# Editing a helical minibinder against a DUF2250 protein

We start with an 87-residue minibinder that lays its second and third helices against a DUF2250 domain-containing protein from Thermoplasmatales.

Target sequence: MSEYEKEIDELINDYDMLRVLKHFTIAHVDYAKNITRYTEIPQMRVREYLKRLKDLGLLDYYTNTSIKRTEAKLKKSAEVHKHHTYYQINKKAEAVLKEITPKLYVHHLKSADLQMLCSRKERKENPEACSSLLRMGLIDKCYDLTDLGREVFDTARRMQILHCEDRN

Starting binder: SLLEEFLEIVDSFYSGGIDRDELYHRLEELMFDFLMKLAEKNGKDIESFDDYMEKFEDFLDELYDSDDDQDEPIDKMKEYVKELSKL

Predicted complex (target, then binder):
């Protein structure tokens, strides 16, 4: 069992919150409005996620005095504006993100949810059965596999846990 | 109340207890926390309040960009806060 079970469970079951946290692996320091620009997640939703991620201990408030020694060499895109509320990624978040792999998703999913990865036709015909897959970001609104969903599907096949039959 | 908390933060700024950067941060957090509570109270998704937050941020940006007349953007925000308190 991971010591970060709670944090992992919340992140894999809310793909947009995971996307916000992953944004910081590139940006290292950022604020809500800029995150909305890059992720297209509504700003009030991003603010809610930032607060929750801070409460989970995965982000810290950032002060301007620390950016030039540790984060500046990794920051690639945006200038820091001193009046915004800035957050920064911490070591706990990096450890948590390292544990979130396609294999983790395979072990977390119920057999019925794993089986739904096999067929877009089955997903379209049973939308109620797909709510977890949507929430986890494994399928999109068109019931197509996302890049993550494809990775999880392929991993489950390689692990010989998932077997797909030709159903049409 | 939202208005009481707003006025306390503004009074701290006028008295010199906080600077313009801290004023911006505290007012931004106050509005976000209020809108979060309002969404919960009304059973609405938080994103339905994006326009309220964006309008308040426009006032905050006006305040931050003001070198000479900070009273006007603060007065505009005060009136907006009064309107929001009725929600």
């Amino acid at each position: 069992m991971s010591e970060y079970e709670k944090e992992i469970d919340e992140l894999i079951n809310d793909y947009d919150m995971l996307r916000v946290l992953k944004h910081f692996t590139i940006a290292h320091v950022d604020y809500a409005k800029n995150i909305t620009r890059y992720t297209e997640i509504p700003q009030m939703r991003v603010r809610e996620y930032l607060k929750r991620l801070k409460d989970l201990g995965l982000l810290d408030y950032y002060t301007n005095t620390s950016i030039k020694r540790t984060e500046a060499k990794l920051k690639k895109s945006a200038e820091v504006h001193k009046h915004h509320t800035y957050y920064q990624i911490n070591k706990k978040a990096e450890a948590v993100l390292k544990e979130i792999t396609p294999k983790l998703y395979v072990h977390h999913l119920k057999s019925a949810d794993l089986q739904m990865l096999c067929s877009r036709k089955e997903r379209k015909e049973n939308p109620e059965a797909c709510s977890s897959l949507l929430r986890m970001g494994l399928i999109d609104k068109c019931y197509d596999l996302t890049d993550l969903g494809r990775e999880v599907f392929d991993t489950a096949r390689r692990m010989q846990i998932l077997h797909c039959e030709d159903r049409n | 109340s939202l208005l009481e908390e707003f006025l306390e933060i503004v009074d701290s700024f006028y008295s010199g207890g906080i600077d313009r950067d801290e004023l911006y941060h505290r007012l931004e957090e106050l509005m976000f926390d209020f809108l979060m509570k309002l969404a919960e109270k009304n059973g609405k998704d938080i994103e339905s309040f994006d326009d309220y937050m964006e309008k308040f941020e426009d006032f905050l940006d006006e305040l931050y960009d003001s070198d000479d007349d900070q009273d006007e953007p603060i007065d505009k925000m005060k009136e907006y806060v009064k309107e929001l308190s009725k929600l």

Binder residues F32, L35, I46 and M53 gather around the target's M44. Nearby, binder E28 and E57 form salt bridges with target R47, binder E47 with target R45, and binder D33 with target K51. Further along, binder D21, Y24, H25 and Y64 meet the target loop running from K82 to T85.

Every structure and binding effect here comes from computation, with nothing measured. Each round edits the binder and compares it with the baseline, the best design so far.

## Round 1

We begin with D21->K + D45->F + E47->R. Binder D21 rests against target K82, D45 grazes target R45, and E47 touches target P42 while pairing with R45.

The variant ranks far worse, with no reliable pose. Three acids disappear and two positive charges arrive beside basic target residues, so repulsion is plausible, though we cannot blame any one edit.

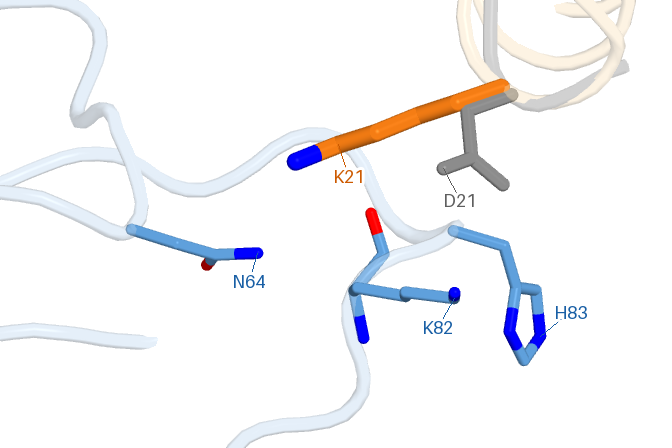
D21->K on the earlier pose near target K82 and H83, with the old side chain gray, the new one orange and target residues blue. Only one of the repeated predictions is pictured each time, with dashes for its possible hydrogen bonds; the discussion ignores those that don't recur across predictions.

## Round 2

Next comes I46->F. This isoleucine, at the start of the binder's third helix, lies against target M44 and R45.

Predicted binding is sharply reduced, and the complex cannot be modelled with confidence. Both side chains are hydrophobic, so the likely trouble is shape: a rigid aromatic ring may need more room than this spot offers.

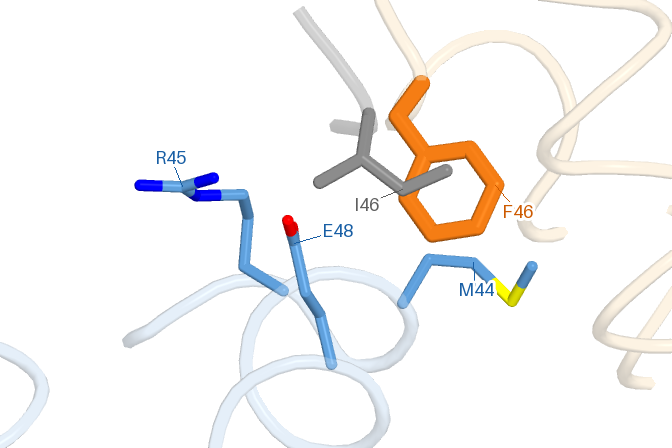
I46->F with target M44, R45 and E48.

## Round 3

Now we try E47->Q alone, at the binder glutamate that touches target P42 and bridges to R45.

It ranks worse, and its placement becomes uncertain. Glutamine keeps roughly the same size but drops the charge, which suggests that a negative charge facing the target's R45 matters.

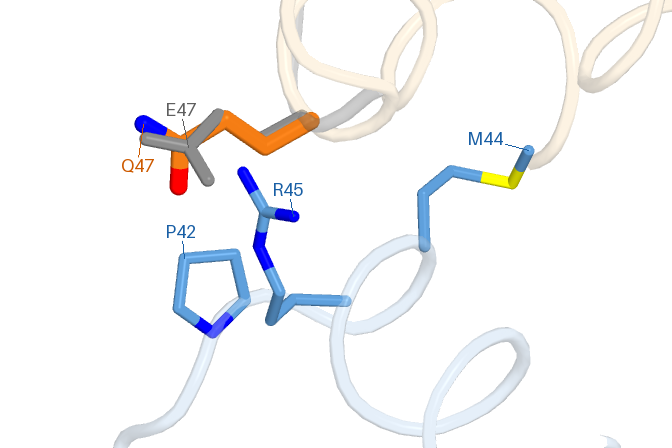
E47->Q on the earlier pose, beside target P42, M44 and R45.

## Round 4

The edit is D45->A, in the binder loop just before the third helix. The aspartate only brushes target R45.

Predicted binding is reduced, and no dependable pose emerges. So faint a contact hardly explains that. The aspartate may attract the arginine from a distance, or cap the binder helix that follows it.

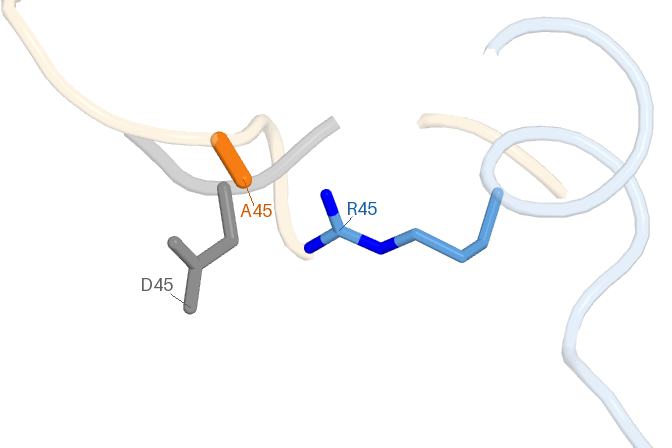
D45->A on the earlier pose, next to target R45.

## Round 5

Here we have I46->P + E54->D + E57->M, all in the third helix. Binder I46 contacts target M44 and R45, and E54 has no stable partner. E57 hydrogen-bonds to target Q43 and bridges to R47.

This combination ranks better and becomes the baseline. Binder P46 still lies against target R45, while D54 gains a salt bridge to target K33 and a hydrogen bond to Q43. Binder M57 just grazes target R47.

The shorter acid may place its charge more usefully, and proline, unlike the earlier phenylalanine, is compact and suits a helix's first turn. Because the edits arrive together, the credit stays shared.

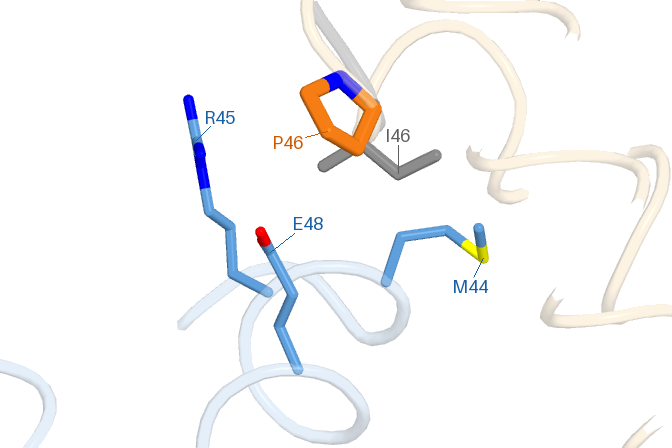
I46->P near target M44, R45 and E48, with the old binder laid onto the new pose.

## Round 6

We turn to the second helix with M36->R. The binder's methionine sits against target M44 and E48.

The design ranks worse. Its arginine touches target E48 without forming a salt bridge, and leaves M44. The pose shifts, adding a couple of contacts but breaking others, including binder D33's bridge to target K51 and binder D61's hydrogen bond to target H83. Despite the nearby acid, this position seems to prefer a nonpolar side chain that covers M44.

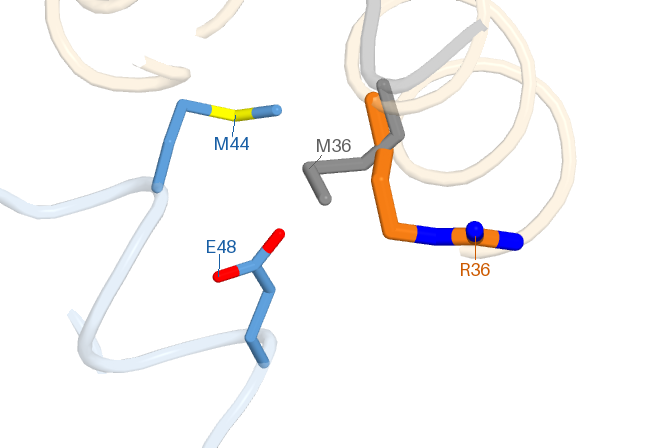
M36->R with target M44 and E48.

## Round 7

D67->E lengthens an acidic side chain in a binder loop, where the aspartate touches target K75.

Predicted binding is essentially unchanged, so the baseline stays. The glutamate finds no lasting partner, while binder Y24 picks up contacts with target H84 and the backbone of H83. The K75 contact probably contributes little.

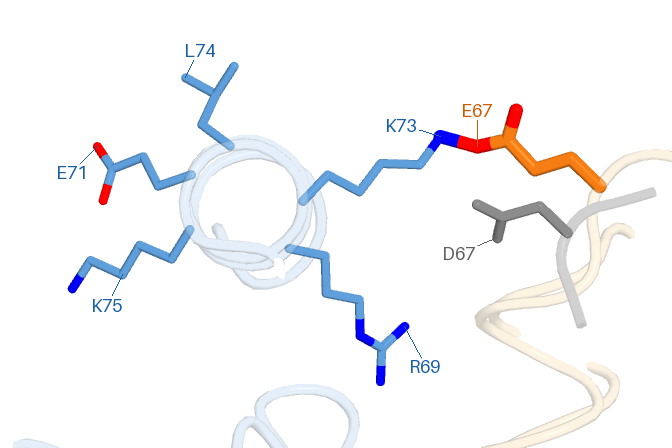
D67->E near target R69, K73 and K75.

## Round 8

Consider Y24->Q + D33->N + M36->I. Binder Y24 leans on target H83, D33 pairs with target K51, and M36 contacts target M44 and E48.

Together they rank far worse, leaving no trustworthy pose. We remove an aromatic ring, neutralize one half of a salt bridge and put a beta-branched residue in a helix. Any of these could be costly.

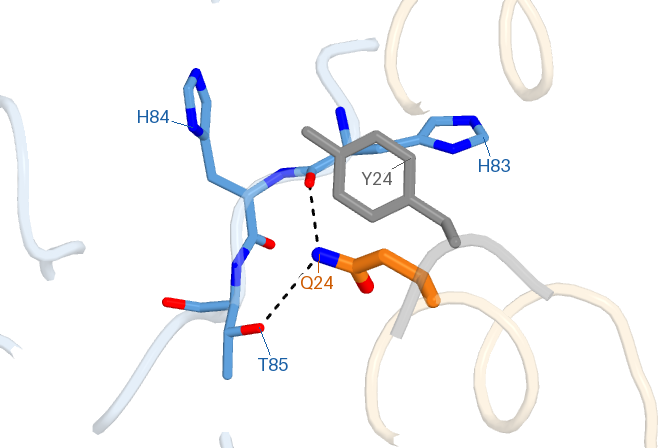
Y24->Q beside target H83, H84 and T85.

## Round 9

With M57->K we revisit a binder position that makes only glancing contact with target R47.

Predicted binding is heavily reduced, and the binder has no convincing placement. Both glutamate and methionine have been accommodated here, so the likely problem is lysine's positive charge beside the target's arginine. Even a marginal position can be sensitive to charge.

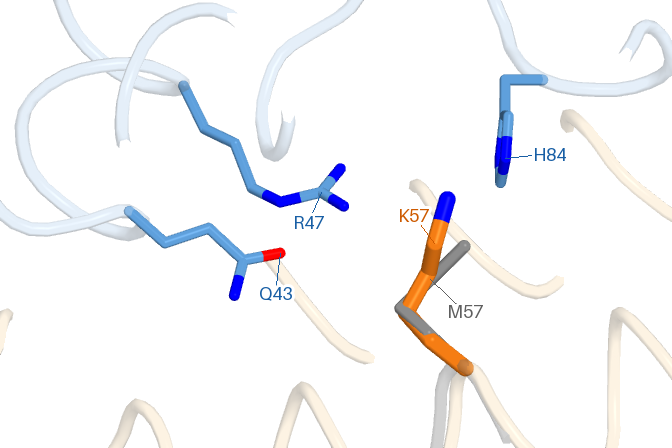
M57->K on the earlier pose, near target Q43, R47 and H84.

## Round 10

The next edit is F32->V. In the baseline, this binder ring spreads across target M44, R47 and E48.

Predicted binding is improved, and we carry the valine forward. It touches only target R47, and the pose shifts. Binder Y24 gains a hydrogen bond to the backbone of target H83, binder H25 reaches target Y61, and binder E29 meets target K51. Among the losses are binder D33's bridge to K51 and binder P46's contact with target R45.

Perhaps the smaller side chain lets the helix settle more comfortably. A residue with many neighbours is not necessarily the best fit.

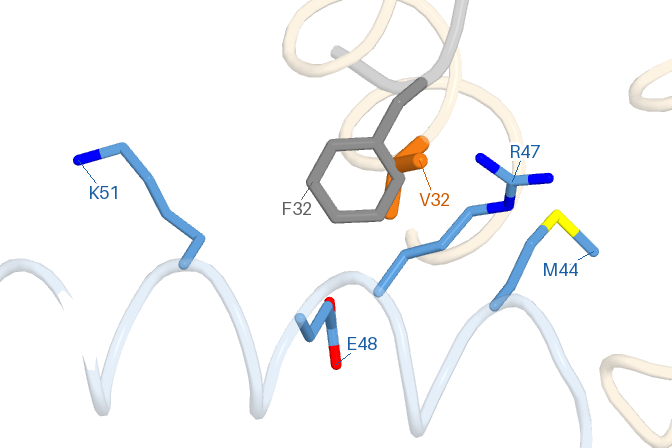
F32->V with target M44, R47, E48 and K51.

## Round 11

Now take Y24->M + D50->E + M53->G. Binder Y24 hydrogen-bonds to the backbone of target H83, D50 lies against target Q43, and M53 covers target M44 and R47.

The result ranks far worse, and its pose is unreliable. Methionine cannot replace the tyrosine's hydrogen bond, glutamate changes the acid's reach, and glycine removes packing while tending to loosen a helix. We cannot separate these possible costs.

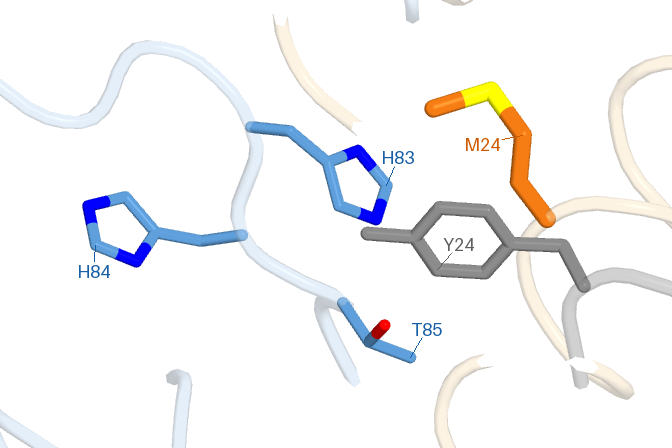
Y24->M near target H83, H84 and T85.

## Round 12

This round combines D21->L + F49->Y + Y64->H. Binder D21 now has no consistent partner, F49 skims target M44, and Y64 rests on target H83.

The ranking is about the same, and we keep the baseline. Binder L21 remains unengaged, Y49 still skims target M44, and H64 keeps the contact with target H83. Binder M57 also settles against target R47. Positions 21 and 49 appear peripheral, and another ring seems able to serve at 64.

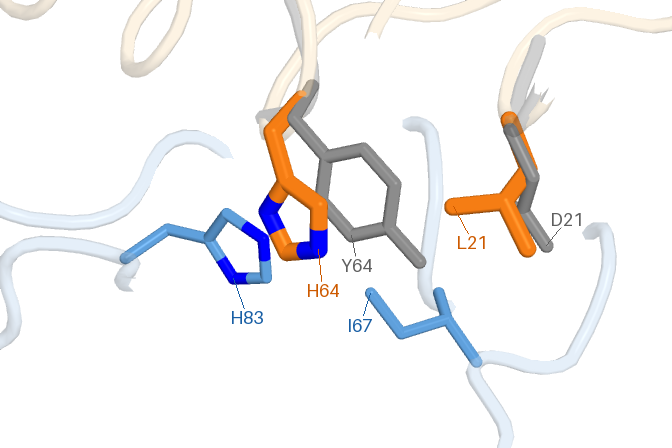
Y64->H and D21->L near target I67 and H83, with the old binder laid onto the new pose.

## Round 13

F49->M changes, on its own, the binder phenylalanine that lightly touches target M44.

Predicted binding is practically unchanged, and the edit is left behind. Methionine makes the same faint contact, while binder E29 gains a hydrogen bond to target Y61 and binder V32 reaches target M44. Position 49 seems to accept several large, mostly nonpolar side chains.

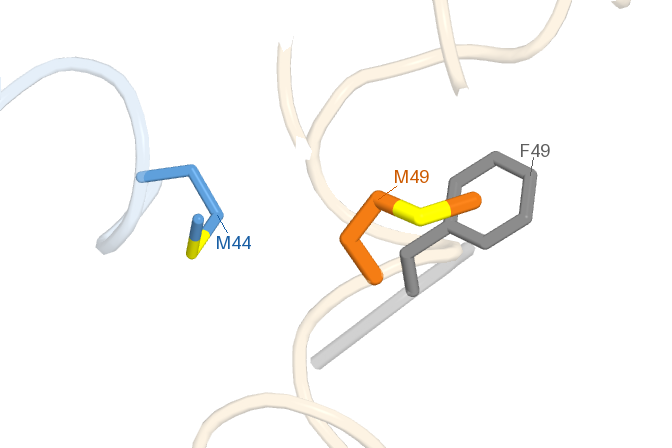
F49->M next to target M44.

## Round 14

We return to the binder methionine lying against target M44 and E48, this time with M36->L.

The leucine design ranks better and takes over as baseline. It keeps both contacts as the pose shifts. Binder D33 regains its bridge to target K51, binder E29 trades K51 for a hydrogen bond to target Y61, and binder E28 bonds to the backbone of target T85. Binder Y24 loses its backbone bond to target H83.

Leucine stays nonpolar, unlike arginine, and favors helices more than isoleucine does. Being less flexible than methionine, it may also give a more defined fit.

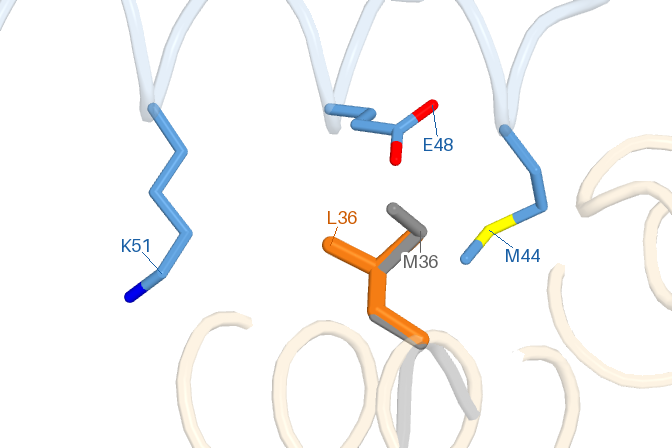
M36->L near target M44, E48 and K51, with the old binder laid onto the new pose.

## Round 15

Here the edits are D21->Y + L36->R + Y64->T. Binder D21 lacks a regular partner, L36 contacts target M44 and E48, and Y64 nestles against target R69, K82 and H83.

Predicted binding is greatly reduced, with no credible pose. Arginine at 36 was already unfavorable alone, making it a suspect, but losing the ring at 64 or adding one at 21 could also contribute.

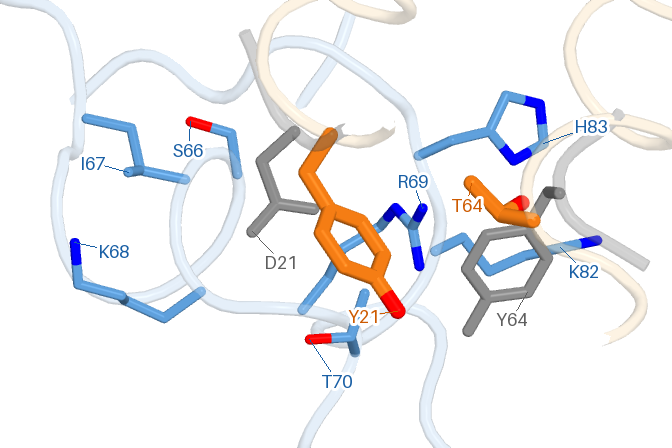
Y64->T and D21->Y on the earlier pose, near target R69, K82 and H83.

## What this target wants

The best design comes from round 14 and carries F32->V + M36->L + I46->P + E54->D + E57->M. It ranks far better than the start, with a confidently predicted interface.

Its sequence: SLLEEFLEIVDSFYSGGIDRDELYHRLEELMVDFLLKLAEKNGKDPESFDDYMDKFMDFLDELYDSDDDQDEPIDKMKEYVKELSKL

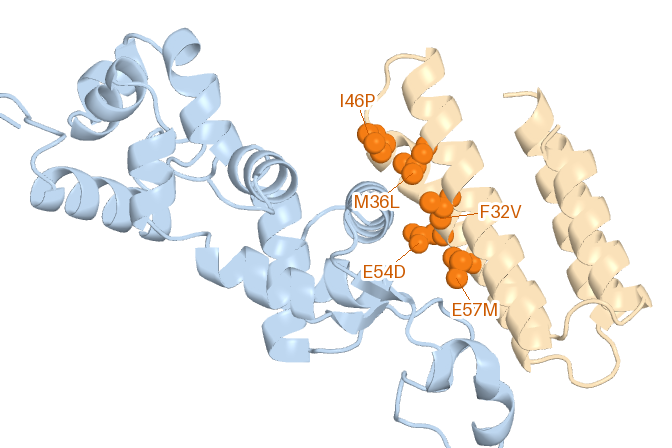
The whole final complex, with the target pale blue, the binder pale orange and side chains that differ from the start as orange spheres.

The predictions favor modestly sized nonpolar side chains around target M44 and R47. Binder L35, L36, P46 and M53 cover the methionine, while V32 meets the arginine. Valine at 32 and leucine at 36 each help as single edits.

Around that patch, they favor acids facing the target's positive charges: binder E28 for R47, D33 for K51, D45 and E47 for R45, and D54 for K33. The evidence is most direct at 45 and 47. Binder D50 adds a hydrogen bond to the backbone of target M44.

The target's H83 and T85 form a second anchor. Binder rings at 24 and 64 lie against H83, binder D61 hydrogen-bonds to it, and binder H25 and E28 bond to T85. Those two rings look worth keeping, although they were only replaced alongside other edits.

Binder positions 49 and 67 show some freedom. The predictions argue against a bulky ring at 46, a positive charge at 36 or 57, and removing the acids that face the target's R45.